# Mutating a minibinder against MntR

The starting design was a 90-residue minibinder that sat with its third and fourth helices against the bacterial transcriptional regulator MntR.

Target: MLSYTEENYLKALLQLTLEEGREEAGTNELAAYLGVKPATATAMLKKLREKELIEYERYGKITLRPAGRKSALEVLRKHRLWETFLYEKMEFTWDEVHEVAEQLEHIQSSKLVNKLDKFLGYPKFDPHGDPIPTAEGELKAIPRKTLSQIEVGESCVMVAVRDNSAPFLQYVVQLGLGINNKIKVLARQPYDAQLEIEVNGQKSTVSQKFAENIFVV

Starting binder: MSASLRKQRAAYRKVLIALKYSEAEREEKMAQYDERVEKAGGNLQELLIAYIEEYIERVERRSPDDDDEEEAAELELEQSVIAMHILASQ

Structure prediction before any mutation:
């Protein structure tokens, strides 16, 4: 049975490699992602290698082995199902669910998790618009445009966020943005690519970096 | 009883007050809560899992057209207790 820390590392490795479309992650990158010292990460990675969950190569490159990938997908599935439960049934907001789901994702009951999945109606996406891994361990990346890629004068619909941090999500809400909201791009500054947008009749100016974290269709 | 268990027990009592249970009803619910804690071996995660499972089962058996006020009250209590356990564990 894996510890909470071991599961957190495996999930982080999956997320780092999945989002960038690569097979490998670096040790320093992983340590930064998890908010731990590199030496701490190295010690855990040796344990995960001994359990045959990862390949830990020279120069600090890390690859998930099949067993490690399977474990990471199950932890991620639990995380996103718990976020969906908290959001839809327990009146948590989308900026509150991540921290709680980090605690709940380690519950070791396949029966409960499968009941949860069925109870929620086998959701395909979590409250942030992220795809939920299936019970069979399938997770398909769905390419989507970002708000930064929408032409001036065009409208789009927000479907997901890239940045799930509470400060970012609170700012999204402050701007009147949310999943399924329509966004009209009014202008783009030639100098720094800042966007002027309109949502529900309210005009706002957002940075290109912000717009890169909003997925649209 | 540990400090964590005492904290959770006190939070449960506050939930009952917020949901406007009478003093007699609260005494009965507190006794039932204590029995559930003992059955869970004092394990707060096991207790939370039990409440979540009961909540799910109650929602699944309840028809949208049902007007069973006792079932609706139990559902509201279970939802509140789940939220309480989650928030108090932080």
């Amino acid at each position: 049975m894996l510890s909470y820390t071991e599961e957190n590392y495996l999930k982080a490795l999956l997320q780092l490699t999945l989002e960038e479309g690569r097979e490998e992650a670096g040790t320093n990158e992983l340590a930064a992602y998890l908010g731990v010292k590199p030496a701490t990460a190295t010690a855990m990675l040796k344990k995960l290698r001994e359990k045959e969950l990862i390949e830990y190569e020279r120069y600090g490159k890390i690859t998930l082995r099949p067993a490690g990938r399977k474990s990471a997908l199950e932890v991620l599935r639990k995380h996103r199902l718990w976020e969906t439960f908290l959001y839809e049934k327990m009146e948590f907001t989308w900026d509150e669910v991540h921290e709680v789901a980090e605690q709940l994702e380690h519950i070791q009951s396949s029966k409960l998790v499968n009941k949860l999945d069925k109870f929620l109606g086998y959701p395909k996406f979590d409250p942030h618009g992220d795809p939920i891994p299936t019970a069979e361990g399938e997770l398909k990346a769905i390419p989507r445009k970002t708000l930064s890629q929408i032409e001036v004068g065009e409208s789009c619909v927000m479907v997901a966020v890239r940045d799930n941090s509470a400060p970012f999500l609170q700012y999204v809400v402050q701007l009147g943005l949310g999943i399924n909201n329509k966004i009209k791009v009014l202008a783009r500054q030639p100098y720094d690519a800042q966007l002027e947008i309109e949502v529900n009749g309210q005009k706002s100016t957002v940075s290109q970096k912000f717009a890169e974290n909003i997925f649209v269709v | 009883m540990s400090a964590s268990l005492r904290k959770q027990r006190a939070a449960y009592r506050k939930v009952l007050i917020a949901l406007k249970y009478s003093e007699a009803e609260r005494e009965e619910k507190m006794a039932q809560y204590d029995e559930r804690v003992e059955k869970a071996g004092g394990n707060l995660q096991e207790l939370l899992i039990a409440y979540i499972e009961e909540y799910i089962e109650r929602v699944e058996r309840r028809s949208p057209d049902d007007d069973d006020e006792e079932e609706a009250a139990e559902l509201e209590l279970e939802q509140s207790v789940i939220a309480m356990h989650i928030l108090a564990s932080q």

Helix 3 lay along the target's Trp82, Phe85, Ile107, Leu112, Lys115 and Phe119, while helix 4 covered its Met90, Phe92 and Val100. All structures and effects here came from a prediction model and may not match real binding. Each variant was built on the reference, the best design up to that point, and mutated positions always belong to the binder.

## I56E+V59A

Ile56 and Val59 both rested on target Phe119. I56E+V59A was predicted to weaken binding greatly. No reliable pose emerged, perhaps because a carboxylate and a methyl group covered the aromatic ring poorly, though the two effects could not be separated.

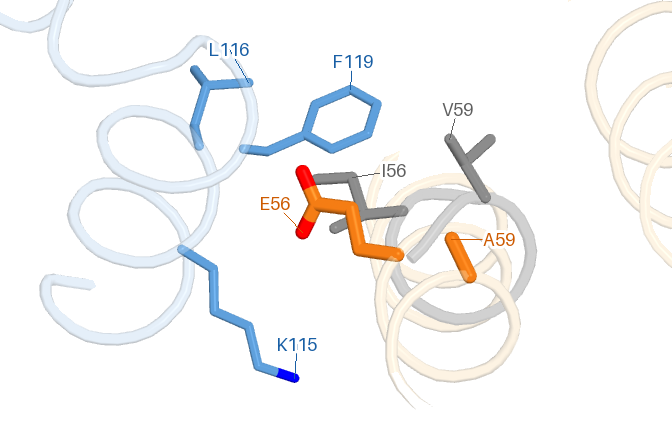
I56E+V59A overlaid on the earlier pose near target Lys115, Leu116 and Phe119, with old side chains gray, new ones orange and target residues blue. Throughout, dashed lines are the polar contacts of just the one model drawn; the text counts only contacts that most of the models share.

## E53T+L87E

Glu53 grazed target Leu112, and Leu87 lay against target Phe92. The variant was expected to bind about as well as the reference and was not kept. Thr53 still grazed Leu112, while Glu87 found no stable partner, suggesting that the Leu87 contact was dispensable.

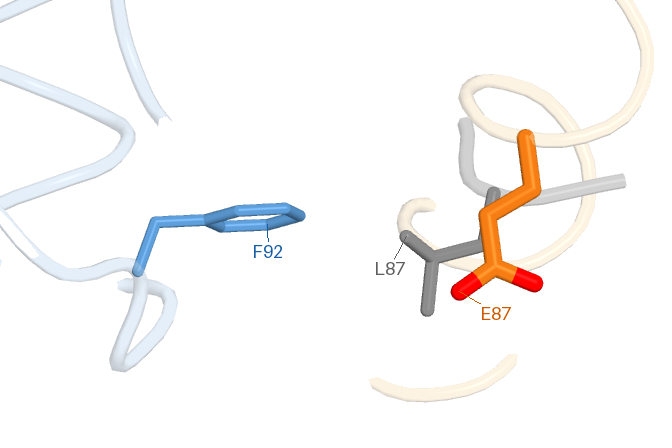
L87E beside target Phe92.

## E53D

Glu53 only brushed target Leu112. With E53D introduced, the design became a much weaker binder in the model. Asp53 packed against target Lys115 and formed a salt bridge with it, so the contacts did not explain the loss.

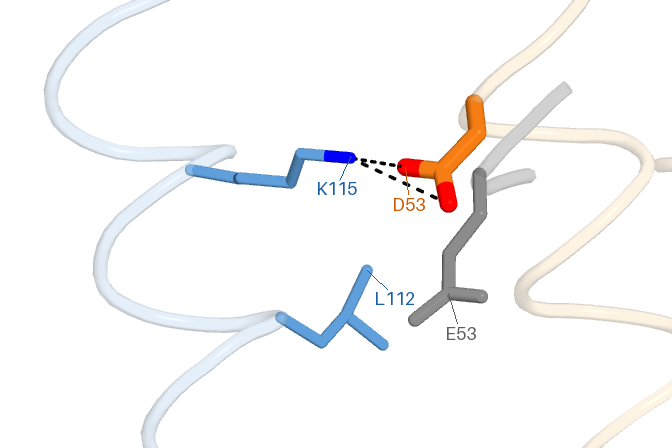
E53D with target Leu112 and Lys115.

## I52V

Ile52, in helix 3, packed against target Trp82. The model said I52V strengthened the interface, and it became the reference. Val52 touched the target's Trp82, Phe85 and Leu112, while binder Ile56 gained target Lys115 and binder Ile86 gained target Leu104. Removing one methylene probably let the helix settle closer.

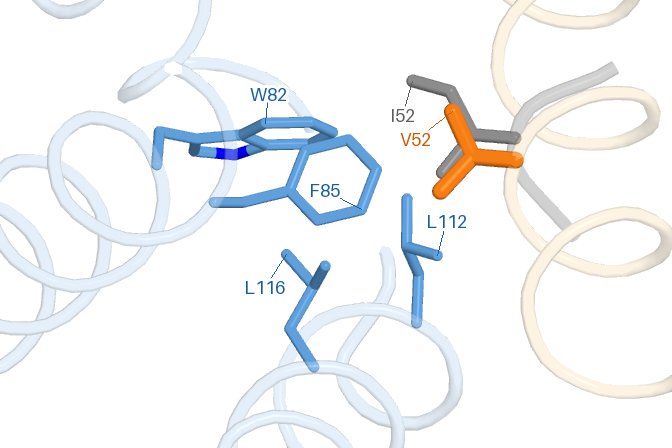
I52V among target Trp82, Phe85, Leu112 and Leu116.

## I49L

Ile49 sat against target Ile107 and Leu112. Carrying I49L, the binder was predicted to hold the target far more loosely. Leu49 added target Trp82, and binder Glu53 formed a salt bridge to target Lys115, but three contacts gained with I52V disappeared. Leucine's different branching may have undone the closer fit.

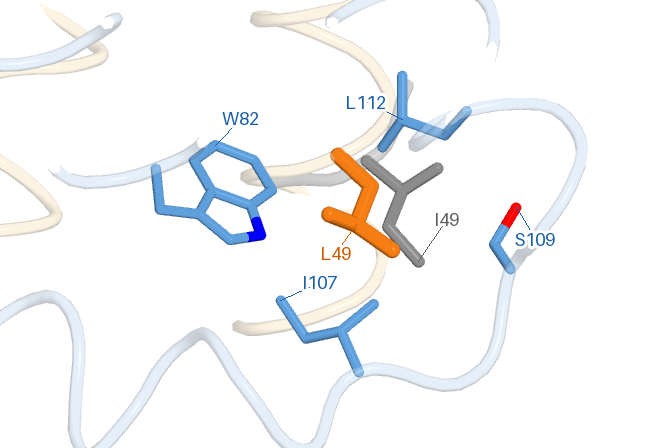
I49L with target Trp82, Ile107, Ser109 and Leu112.

## E57D+Q79K

Glu57 formed a salt bridge with target Lys115; Gln79 touched target Met90 and hydrogen-bonded to the backbone of target Lys89. E57D+Q79K strengthened predicted binding and became the reference. Asp57 kept its bridge, and binder Glu53 now packed against Lys115. Lys79 stayed on Met90 but traded the hydrogen bond for a salt bridge to target Glu91. That charge pair plausibly helped, although neither mutation was tested alone.

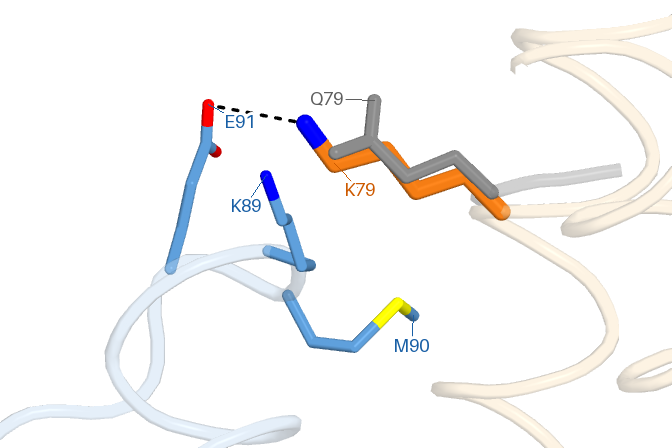
Q79K near target Lys89, Met90 and Glu91.

## Y55E+I86F

Tyr55 lay on target Phe85 and Phe119, and Ile86 on target Phe92, Val100 and Leu104. The variant was predicted to bind far less avidly than the reference. The model could not place it with confidence. Lost aromatic packing at 55, crowding at 86, or both could have been responsible.

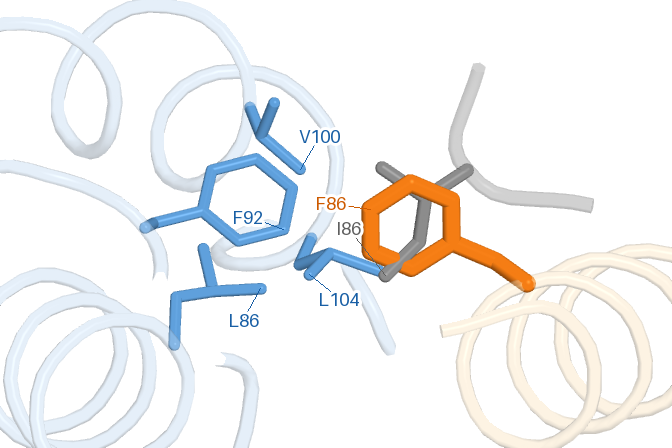
I86F with target Leu86, Phe92, Val100 and Leu104.

## I82V+Q90N

Ile82 contacted target Met90, and Gln90, at the binder's tail, skimmed target Val100. With I82V+Q90N, the modelled binder was neither tighter nor weaker, so the reference stood. Val82 retained Met90, Asn90 packed against Val100, and binder Ile86 exchanged target Phe92 for target Leu86. These modest trims apparently preserved enough packing.

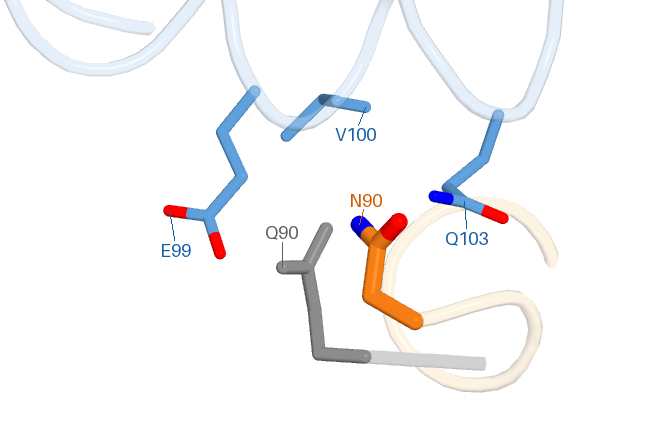
Q90N near target Glu99, Val100 and Gln103.

## L48N+I82A

Leu48 lightly touched target Leu104 and Ile107, and Ile82 packed against target Met90. According to the model, L48N+I82A weakened the interface severely. Asn48 made no lasting contact, and Ala82 hardly reached Met90. Despite gains near the binder's tail, its Ile56 lost target Lys115 and Leu116, and its Ile86 lost target Phe92. Reduced hydrophobic bulk at either mutated site could have loosened the fit.

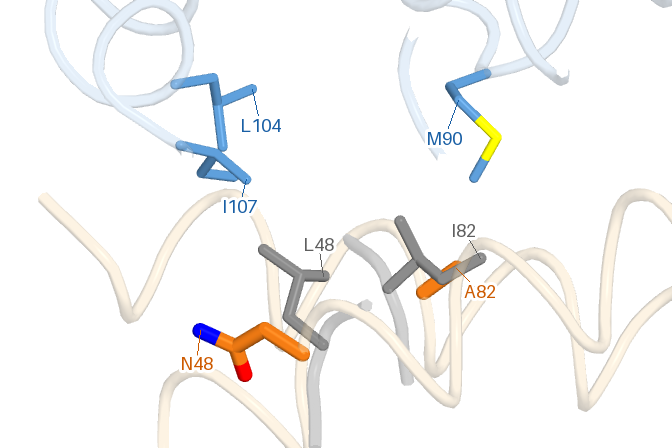
L48N+I82A with target Met90, Leu104 and Ile107.

## V52F

Val52 nestled among target Trp82, Phe85 and Leu112. With V52F in place, the binder was expected to bind much more loosely. Phe52 kept those partners and added target Leu104, but binder Ile86 lost target Phe92. As valine had also outperformed isoleucine, this site probably had little room for bulk.

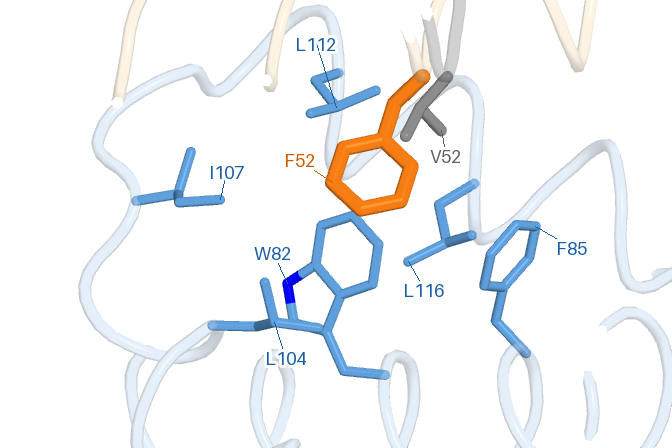
V52F among target Trp82, Phe85, Leu104, Ile107, Leu112 and Leu116.

## E53R+I56E

In the reference, Glu53 touched target Lys115 and formed a salt bridge with target Lys111, while Ile56 packed against target Lys115, Leu116 and Phe119. E53R+I56E sharply weakened predicted binding. No dependable pose was found, as with the earlier variant containing I56E. Burying a glutamate was a likely cost, and arginine beside two lysines may have added another.

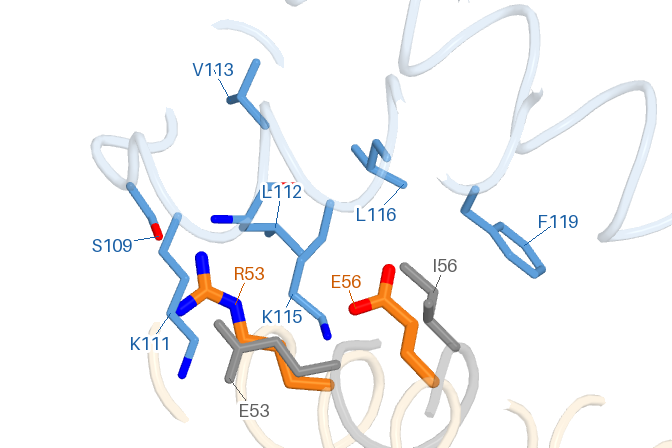
E53R+I56E overlaid on the earlier pose near target Lys111, Leu112, Lys115, Leu116 and Phe119.

## A50I+E53R

Ala50 had no regular target contact, and Glu53 lay against target Lys111 and Lys115. The variant was expected to bind less avidly than the reference. Ile50 found no partner either, and Arg53 touched only Lys115, losing the Lys111 salt bridge. Binder Val52 also lost target Phe85, and binder Ile86 lost target Leu104. Charge repulsion was plausible, but an effect of Ile50 could not be excluded.

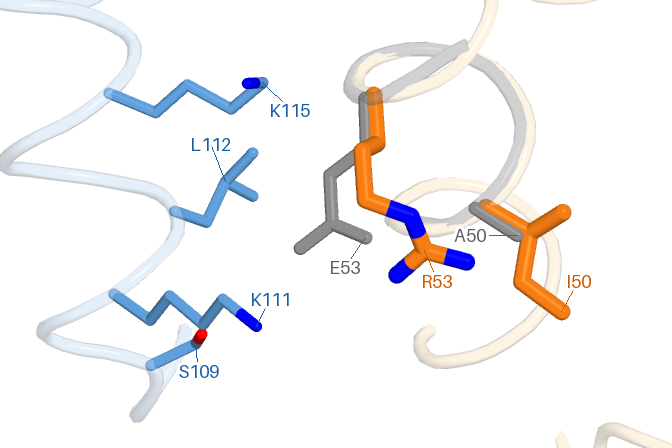
A50I+E53R near target Ser109, Lys111, Leu112 and Lys115.

## D57A+K79I

Asp57 paired with target Lys115; Lys79 paired with target Glu91 and touched target Met90. Once D57A+K79I was introduced, the design became a far weaker binder by prediction. Its placement was uncertain. Neither replacement could form a salt bridge, suggesting that at least one of those charge pairs mattered.

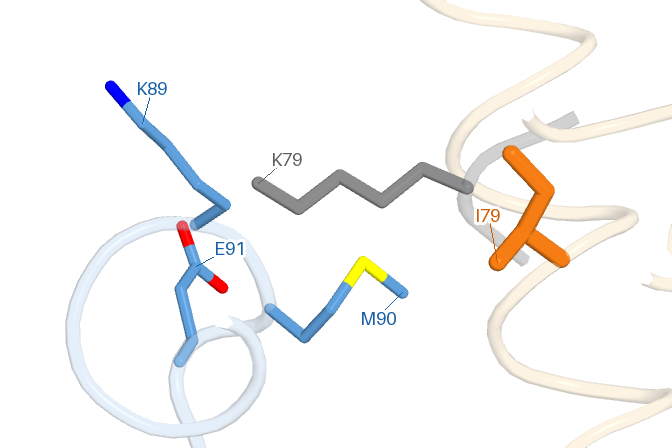
K79I overlaid on the earlier pose near target Lys89, Met90 and Glu91.

## Y55Q

Tyr55 spanned target Phe85 and Phe119. The model said Y55Q greatly weakened the interface. Gln55 kept only Phe119. Along helix 3, Gln45 lost its hydrogen bond to target Tyr4, Val52 lost target Phe85, and Ile56 lost target Leu116. The aromatic ring therefore seemed to help seat the whole helix.

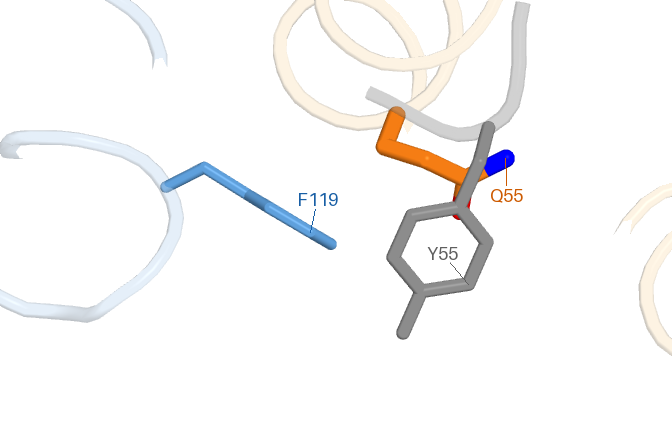
Y55Q beside target Phe119, with the old binder overlaid on the new pose.

## A83I+A88I

In helix 4, Ala83 just reached target Met90, and Ala88 had no consistent target contact. With A83I+A88I, the binder was predicted to bind more tightly, and this became the reference. Ile83 packed against target Met90 and Phe92, although binder Ile86 lost target Leu104. Ile88 stayed clear of the target, making hydrophobic filling at 83 the likelier, though unisolated, cause.

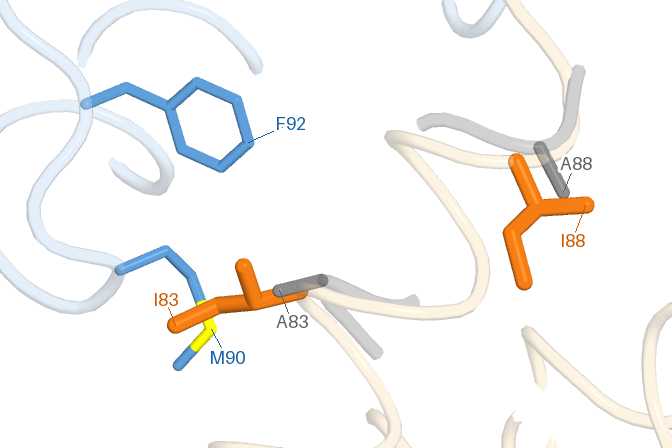
A83I+A88I with target Met90 and Phe92.

## The resulting design

The best design carried I52V+E57D+Q79K+A83I+A88I. Its interface was modelled with confidence, and its predicted binding was far better than that of the starting design.

Final binder: MSASLRKQRAAYRKVLIALKYSEAEREEKMAQYDERVEKAGGNLQELLIAYVEEYIDRVERRSPDDDDEEEAAELELEKSVIIMHILISQ

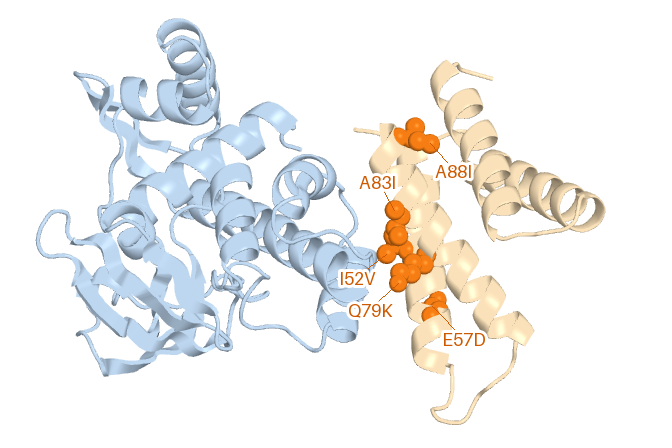
The final complex, with the target pale blue, the binder pale orange and side chains differing from the start as orange spheres.

## What MntR wants from a binder

The predictions favored a closely fitted hydrophobic face flanked by complementary charges. On helix 3, that meant isoleucine at 49 against target Ile107 and Leu112, a small valine at 52, and tyrosine at 55 across target Phe85 and Phe119. Variants that kept Ile56 and Val59 over Phe119 included all the better designs. On helix 4, the predictions favored branched aliphatic residues at 82, 83 and 86 over target Met90, Phe92 and Val100, while 87 and 90 appeared more tolerant.

At the edges, they favored Asp57 opposite target Lys115 and Lys79 opposite target Glu91, with Glu53 near target Lys111, although threonine at 53 was tolerated in an early variant.

The model disfavored leucine at 49, bulk at 52, aspartate at 53 and loss of the ring at 55. Evidence from paired mutations also argued against arginine at 53, glutamate at 56, stripping hydrophobic bulk from 48 and 82, and removing the charges at 57 and 79 together. An added contact or salt bridge did not by itself ensure better predicted binding.